# Fitting a nanobody to an anti-sigma factor antagonist

This site poses a problem of mixed chemistry. Its helices and loops present leucines, phenylalanines and other nonpolar side chains right beside arginines and acidic residues, so a binder has to cover a greasy surface while leaving the neighboring charges either paired or in water. The target is an anti-sigma factor antagonist from Amycolatopsis, possibly a single domain of it, and the binder is a 125-residue nanobody. Every structure and effect described here is a model's prediction, plausible but untested by experiment.

Target sequence: MRVGHPAPGTAVVEVSGEVDLATAPRLAEVVEARMRSTVGLVIVDLRKTTFLGVAGLRVLIRSKLLAAGAGKDFYVDPGSAPTVRRLFALFPLDCVRPGAAEGLTEIPLPRPAEQP

Starting nanobody: QVQLVESGGGSVQAGGSLRLSCAASGTTVSDLLFGWFRQAPGKEREGVAALLSDLGYTYYADSVKGRFTVSLDNAKNTVYLQMNSLKPEDTALYYCAAIDEDSYDEGTRTLKDYWGQGTQVTVSA

Backbone model:
């Protein structure tokens, strides 16, 4: 799990491998620390994630609520893993945006709330 | 061995109500992610509602929001879908589904999911 700041005001939490009962607490800790920081946008990047379980989904739901309370934008890039995509098909979240993490080493996409 | 059994389907006039039940055995309903799905003839299966009860979190598709309510009865180990103000476009075969996080299959890298057999809902104009 890596944290990057590819653009001003943006934190990206890159997740690789499995998010399950054993690893979900670490994801929560990392994301919550970003919610206390000065960034205005937090992205959870699941493109290298091979498995997302219900424990991971709970972390993402809580993170969305924390971001809203902190006045921050929060998105999840679901990547392409079938198990991850299927979980979101069963329990959709409006913060799930395919491609949200793409090109973040360059210029981040505009936030939806700031569109004209 | 998790088993899900739906009931409560039937025929109703537009504007009417039905309550679907999904009785679970072999697991505790509060420990699972539950979803209600439907499939109308000639259409793809779509998610209708979902429940993650330990967070008090629910999801509803836009087409049913405000008309359908998902709930849980721990004593009966049963999840419900209350359907009000039914419309002809709600006509479909309704399924409940559950995902058990503890049933991860490392060989296929998939969660084990469980589905009921479905219960038919028919809404006449």
């Amino acid at each position: 799990m890596r944290v990057g700041h590819p653009a001003p005001g943006t934190a990206v939490v890159e997740v690789s491998g499995e998010v399950d009962l054993a690893t979900a607490p670490r994801l929560a800790e990392v994301v919550e620390a970003r919610m206390r920081s000065t960034v205005g946008l937090v992205i959870v990047d699941l493109r290298k994630t091979t498995f997302l379980g219900v424990a991971g989904l709970r972390v993402l739901i809580r993170s969305k609520l924390l971001a809203a309370g902190a006045g921050k934008d929060f998105y999840v890039d679901p990547g392409s893993a079938p198990t991850v995509r299927r979980l979101f098909a069963l329990f959709p979240l409006d913060c799930v945006r395919p491609g949200a993490a793409e090109g973040l080493t360059e210029i981040p996409l505009p936030r939806p709330a700031e569109q004209p | 061995q998790v088993q899900l059994v739906e009931s409560g389907g039937g025929s109703v006039q537009a504007g009417g109500s039905l309550r679907l039940s999904c009785a679970a055995s072999g697991t505790t309903v509060s420990d699972l992610l539950f979803g209600w799905f439907r499939q109308a003839p000639g259409k793809e299966r779509e998610g209708v509602a979902a429940l993650l009860s330990d967070l008090g979190y629910t999801y509803y598709a836009d087409s049913v929001k405000g008309r359908f309510t998902v709930s849980l009865d721990n004593a009966k180990n049963t999840v419900y879908l209350q359907m009000n103000s039914l419309k002809p476009e709600d006509t479909a075969l309704y399924y409940c589904a559950a995902i058990d996080e503890d049933s991860y299959d490392e060989g296929t890298r998939t969660l084990k999911d469980y589905w009921g057999q479905g219960t038919q809902v028919t809404v006449s104009a």

Numbering runs sequentially along each chain rather than following an antibody scheme. At the outset, binder L33, A50, F37 and W115 cover target L57, F91 and L90. CDR2 lies against target R58, I61, P92 and L93, while CDR3 reaches F51, V54 and T83. Binder D54 and D113 form salt bridges with target R58 and R86, respectively. Each step alters the best design so far, which I call the template, and is judged against it.

## 1. L33F and D54L

Adding L33F and D54L to the binder should make binding much weaker. In the template, L33 of CDR1 rests on target L57 and F91, and D54 of CDR2 pairs with target R58. The variant has no reliable docking position, so its new contacts cannot be read. Leucine cannot replace a salt bridge, and phenylalanine needs more room, but this step cannot separate those costs. The template stays.

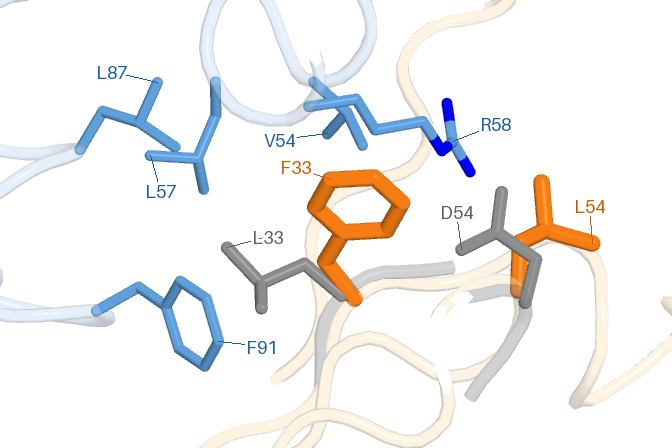
L33F and D54L, laid onto the earlier pose near target L57, R58 and F91, with old side chains gray, new ones orange and target residues blue. The close-ups each come from a single predicted structure, whose polar contacts are dashed; the text goes by what most predictions agree on, which may be fewer bonds.

## 2. L51V and D113N

Incorporating L51V and D113N is predicted to reduce affinity. Binder L51, in CDR2, has no persistent contact with the target, while D113, in CDR3, pairs with target R86. Asparagine keeps the shape of aspartate but loses its charge, and valine might alter how CDR2 is supported. The model cannot place this variant with confidence, and either substitution could be responsible. Both are dropped.

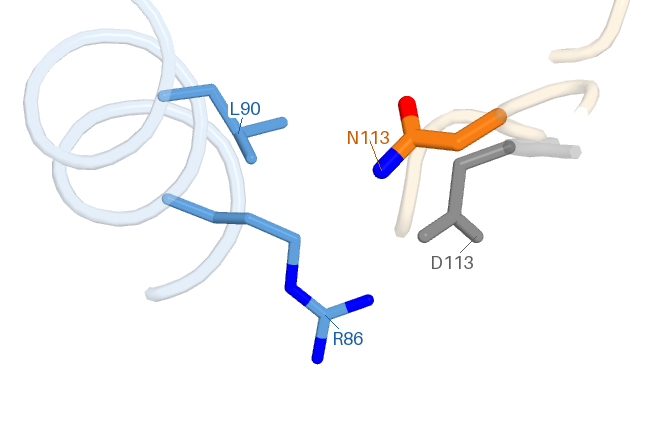
D113N beside target R86 and L90.

## 3. L33W and D113Q

L33W with D113Q is a probable wash on this target. The tryptophan keeps leucine's contacts with target L57 and F91 and spreads onto V54, R58 and I61. Meanwhile Q113 lets go of target R86, and binder E106 comes close to the like-charged target D20. Extra packing may be offsetting poorer electrostatics. Evidently position 33 can hold a large ring, and the R86 salt bridge is dispensable in this combination. The template is unchanged.

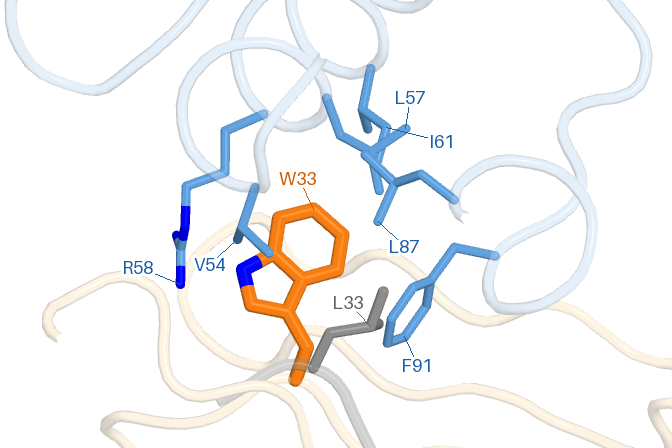
L33W among target V54, L57, R58, I61 and F91.

## 4. T110I

Adding T110I should make binding tighter. The threonine, in CDR3, lies against target T83, whereas the isoleucine rests on R86, and neighboring binder L111 gains contact with target L87. Arginine has a hydrocarbon stem beneath its charged tip, so trading a hydroxyl for more nonpolar surface plausibly seats the loop better on this helix. This variant becomes the template.

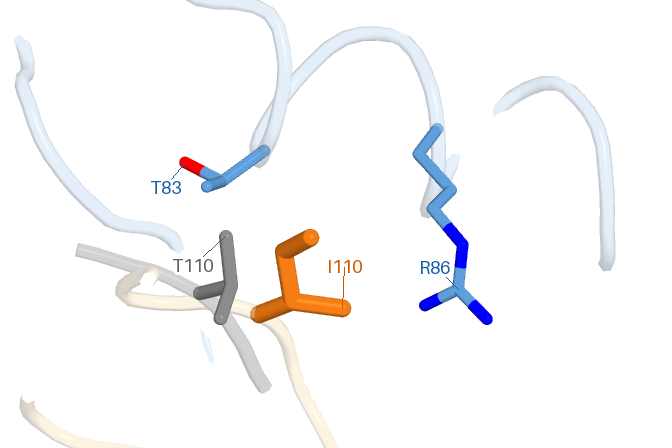
T110I with target T83 and R86.

## 5. L55E

Incorporating L55E is expected to reduce affinity. Binder L55, in CDR2, lies on target I61, and with glutamate there the model finds no convincing arrangement of the complex. Target R58 is nearby and might seem to invite an acid, but the likely cost is putting a carboxylate against isoleucine, where it loses water without compensation. Leucine stays.

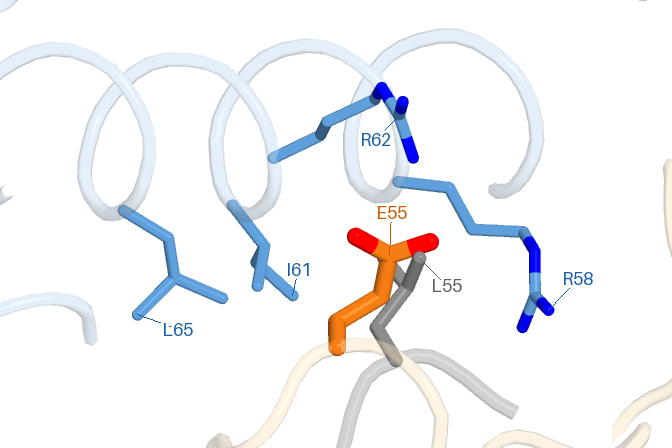
L55E near target R58, I61, R62 and L65.

## 6. Y57I and R109M

Y57I with R109M is a probable severe impairment. Binder Y57, in CDR2, covers target I61 and L93 and hydrogen bonds to the backbone of P92. R109, in CDR3, lies along target E18 and forms a salt bridge with it. The substitutions remove an aromatic ring, its hydroxyl and a positive charge together, and no dependable pose remains. I cannot apportion the damage, and neither is kept.

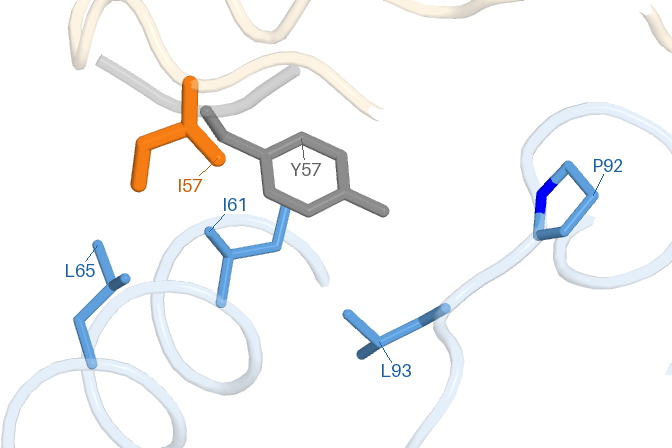
Y57I, laid onto the earlier pose, with target I61, L65, P92 and L93.

## 7. L32I

Adding L32I should make binding no different. Neither isomer at this CDR1 position makes a lasting contact with the target. Elsewhere, binder L111 loses its backbone hydrogen bond to target R86 and its contact with L87, which suggests that these can come and go at little cost. The template keeps L32.

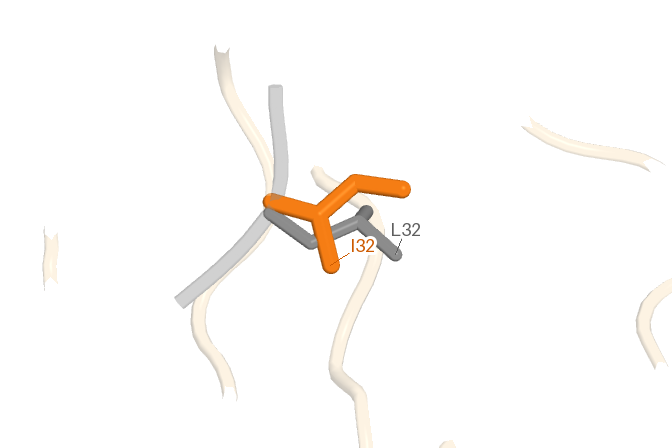
L32I, with no target residue close enough to be drawn.

## 8. I110E and L111Q

Incorporating I110E and L111Q is predicted to lower affinity. In the template, I110 rests on target R86, while L111 contacts F51, G53 and L87 and makes a backbone hydrogen bond to R86. The glutamate forms no stable contact, despite the chance of pairing with arginine, and the glutamine touches only target V54. This stretch of CDR3 seems to need nonpolar character, although the two effects are entangled. Both substitutions are discarded.

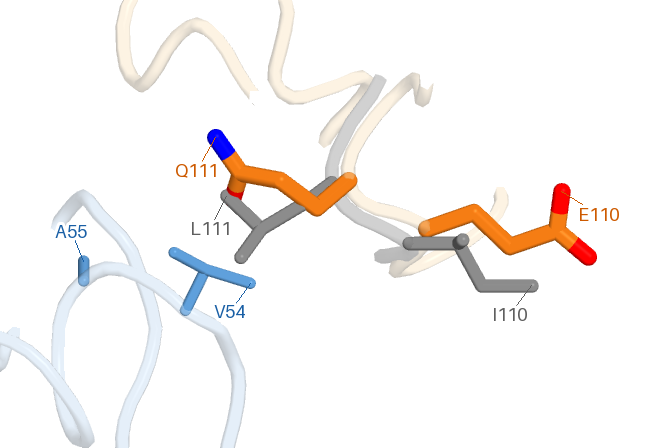
L111Q and I110E near target V54 and A55, with the old binder laid onto the new pose.

## 9. R109K

R109K on this target is probably neutral. Lysine preserves the salt bridge to target E18 and also touches F51. Binder Y57 loses its hydrogen bond to target P92, and L111 again loses its contacts with R86 and L87. For pairing with E18, either positive side chain appears adequate. With no net gain, arginine stays.

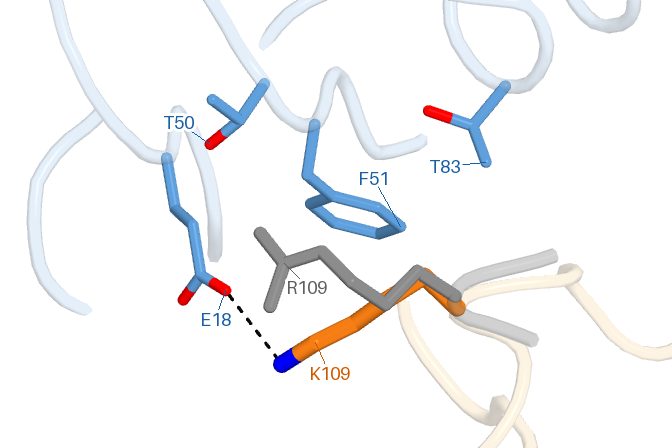
R109K with target E18, T50, F51 and T83.

## 10. L52A and E101D

Adding L52A and E101D should tighten binding. In CDR2, L52 lies against target R58, whereas alanine only grazes I61 and F91. In CDR3, aspartate keeps glutamate's salt bridge to R58 and its contact with target V54, but no longer lies along the arginine. Binder Y57 gives up its hydrogen bond to target P92 and reaches L65, and R109 gains a salt bridge to target D20. Shorter side chains may let the surfaces settle together, though neither substitution can claim the credit alone. Both enter the template.

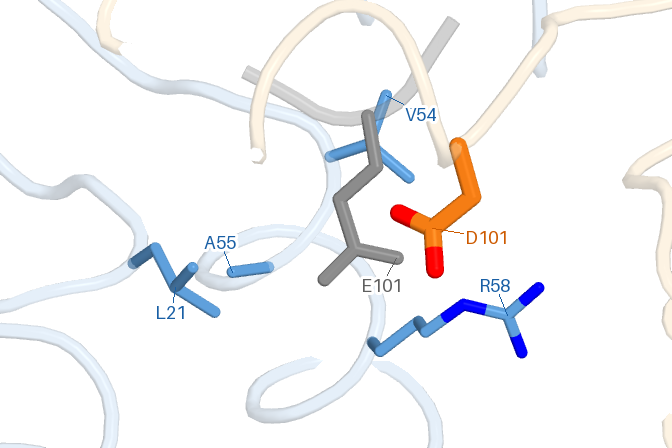
E101D with target L21, V54, A55 and R58.

## 11. L55Y

Incorporating L55Y is not expected to alter affinity. Tyrosine covers target R58 and I61, as leucine does. Binder L33 picks up target I61 and Y57 regains its bond to P92, while D101 loses target V54. Read alongside L55E, this suggests that position 55 needs nonpolar surface but gains nothing from a larger ring. The template keeps leucine.

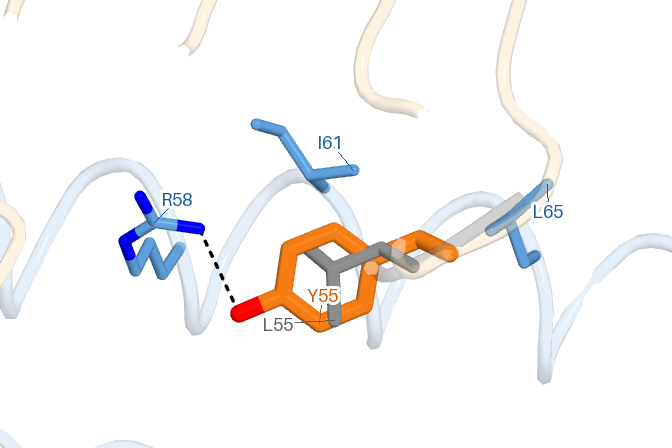
L55Y against target R58, I61 and L65.

## 12. L33P and L111V

L33P with L111V is a probable improvement. Proline keeps target F91, leaves L57 and R58, and touches V54; it may also stiffen CDR1. In the current template L111 contacts only target L87, whereas valine also reaches F51 and G53 and restores the backbone hydrogen bond to R86. Binder R109 stops lying along target E18. A compact residue plausibly lets CDR3 sit closer, but the benefit belongs to the pair, and both are carried forward.

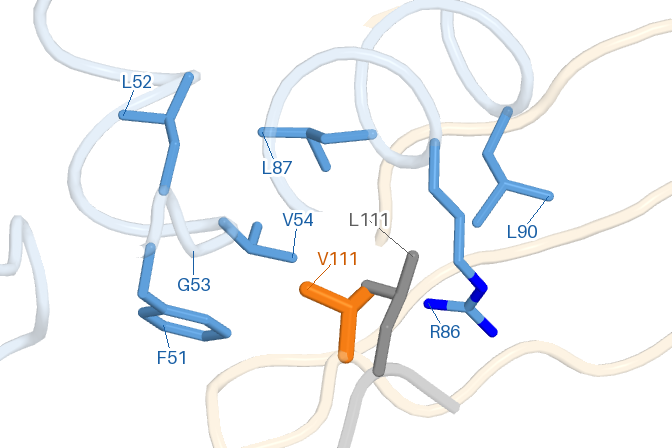
L111V among target F51, G53, R86 and L87.

## 13. A50D

Adding A50D should make binding far weaker. Both side chains at this CDR2 position contact target F91, but aspartate presses a charge against a nonpolar ring, and the cost of stripping away its water is the likely explanation. Binder I99 gains contact with F91 as Y57 loses it, and V111 slips from target R86 and L87. Alanine stays.

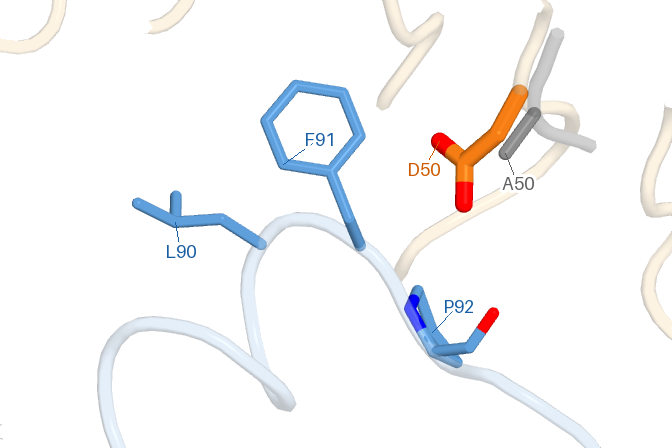
A50D beside target L90, F91 and P92.

## 14. D102K

Incorporating D102K is predicted to leave affinity about where it is. The aspartate, in CDR3, touches target F51 without forming a salt bridge, and the lysine makes no consistent contact. A charge reversal this harmless suggests a position that is largely exposed to water. The template is unchanged.

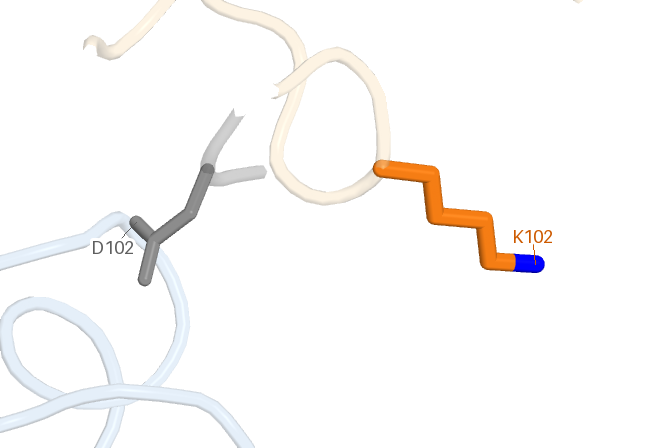
D102K, with the old binder laid onto the new pose and no target residue close enough to be drawn.

## 15. V111M

V111M on this target probably brings a large loss of affinity. Valine fits against target F51, G53 and L87, with its backbone bonded to R86. Methionine lies instead on R86, L87 and L90, giving up F51, G53 and the hydrogen bond. Binder I99 gains target L87, but R109 loses its salt bridge to D20. Since leucine is workable here, I suspect that methionine's longer, unbranched shape displaces the loop. Valine is retained.

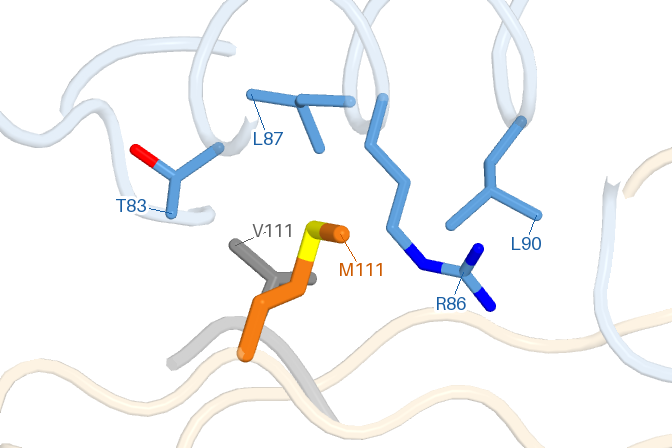
V111M near target T83, R86, L87 and L90, with the old binder laid onto the new pose.

## 16. D54L and R109K

Adding D54L and R109K should weaken binding considerably. Leucine only brushes target R58, where aspartate makes a salt bridge. Lysine holds target E18 but loses arginine's contacts with D20 and F51. Binder Y104 picks up F51, while Y57 loses target F91 and V111 loses L87. D54L is the natural suspect, since it also features in step 1 and R109K is neutral in step 9. However, the arginine has since acquired D20 as a partner, so lysine may now carry a cost too. Neither is adopted.

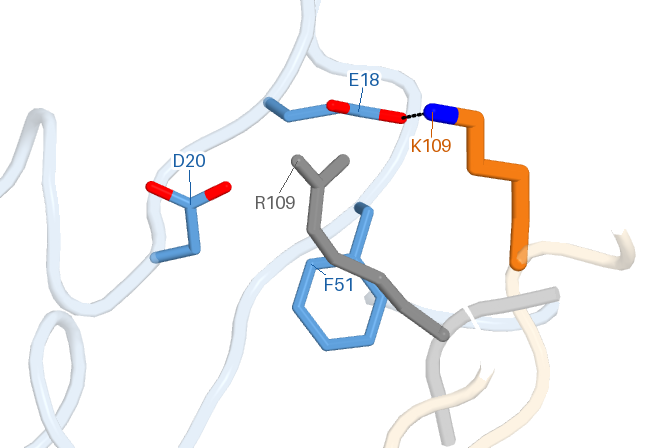
R109K with target E18, D20 and F51.

## 17. D100E

Incorporating D100E is predicted to boost affinity. Both acids at this CDR3 position make only glancing contact with target V54. The other change is that binder R109 lies against target E18 instead of D20, while keeping its salt bridge to D20. These contacts do not explain the gain. The variant becomes the template.

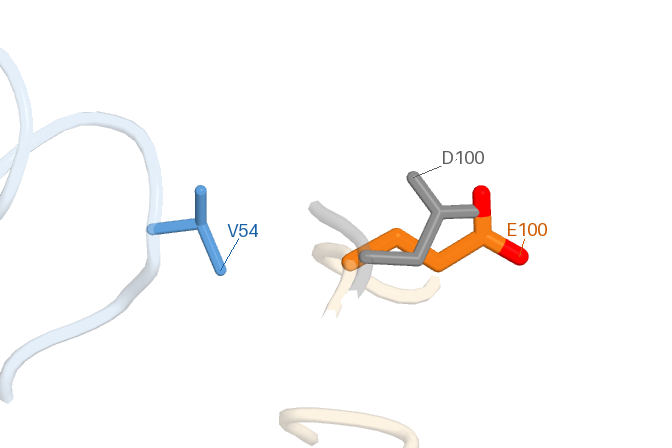
D100E near target V54.

## What this target wants from a binder

The best design comes from step 17 and carries L33P, L52A, D100E, E101D, T110I and L111V. It is predicted to bind far better than the starting nanobody, with a confidently modelled interface.

Final nanobody: QVQLVESGGGSVQAGGSLRLSCAASGTTVSDLPFGWFRQAPGKEREGVAALASDLGYTYYADSVKGRFTVSLDNAKNTVYLQMNSLKPEDTALYYCAAIEDDSYDEGTRIVKDYWGQGTQVTVSA

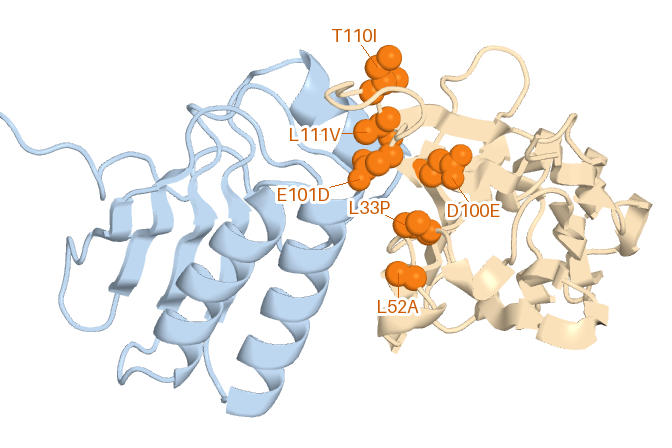
The whole final complex, with the target pale blue, the binder pale orange and side chains that differ from the start as orange spheres.

The predictions favor compact, nonpolar side chains over the target's hydrophobic surface. Binder P33, A50 and A52 gather around target F91, and V111 fits against F51, G53 and L87. Larger residues do the covering elsewhere: binder F37, I99 and W115 meet target L90, L55 and Y57 cover I61, and Y59 lies on P92 and D94. Y57 also extends across target K64, L65, F91 and L93. Isoleucine is favored over threonine at binder position 110, although it has no distinct contact in the final model.

Around this surface, the predictions favor matched polar groups. Binder D54 pairs with target R58, R109 with D20, and D113 with R86, though that last bridge appears negotiable. Binder D101 hydrogen bonds to the backbone of target V54 and A55, and the backbone of D31 bonds to R58. Glutamate is preferred at position 100 for reasons that remain unclear, while positions 32 and 102 tolerate the substitutions tried.

The clearest things to avoid are an acid at binder position 50 or 55, where it faces hydrophobic target residues, and methionine at 111. On the less certain evidence of paired substitutions, the predictions also argue against making 110 and 111 polar, or replacing D54, Y57 or R109 with plain nonpolar side chains.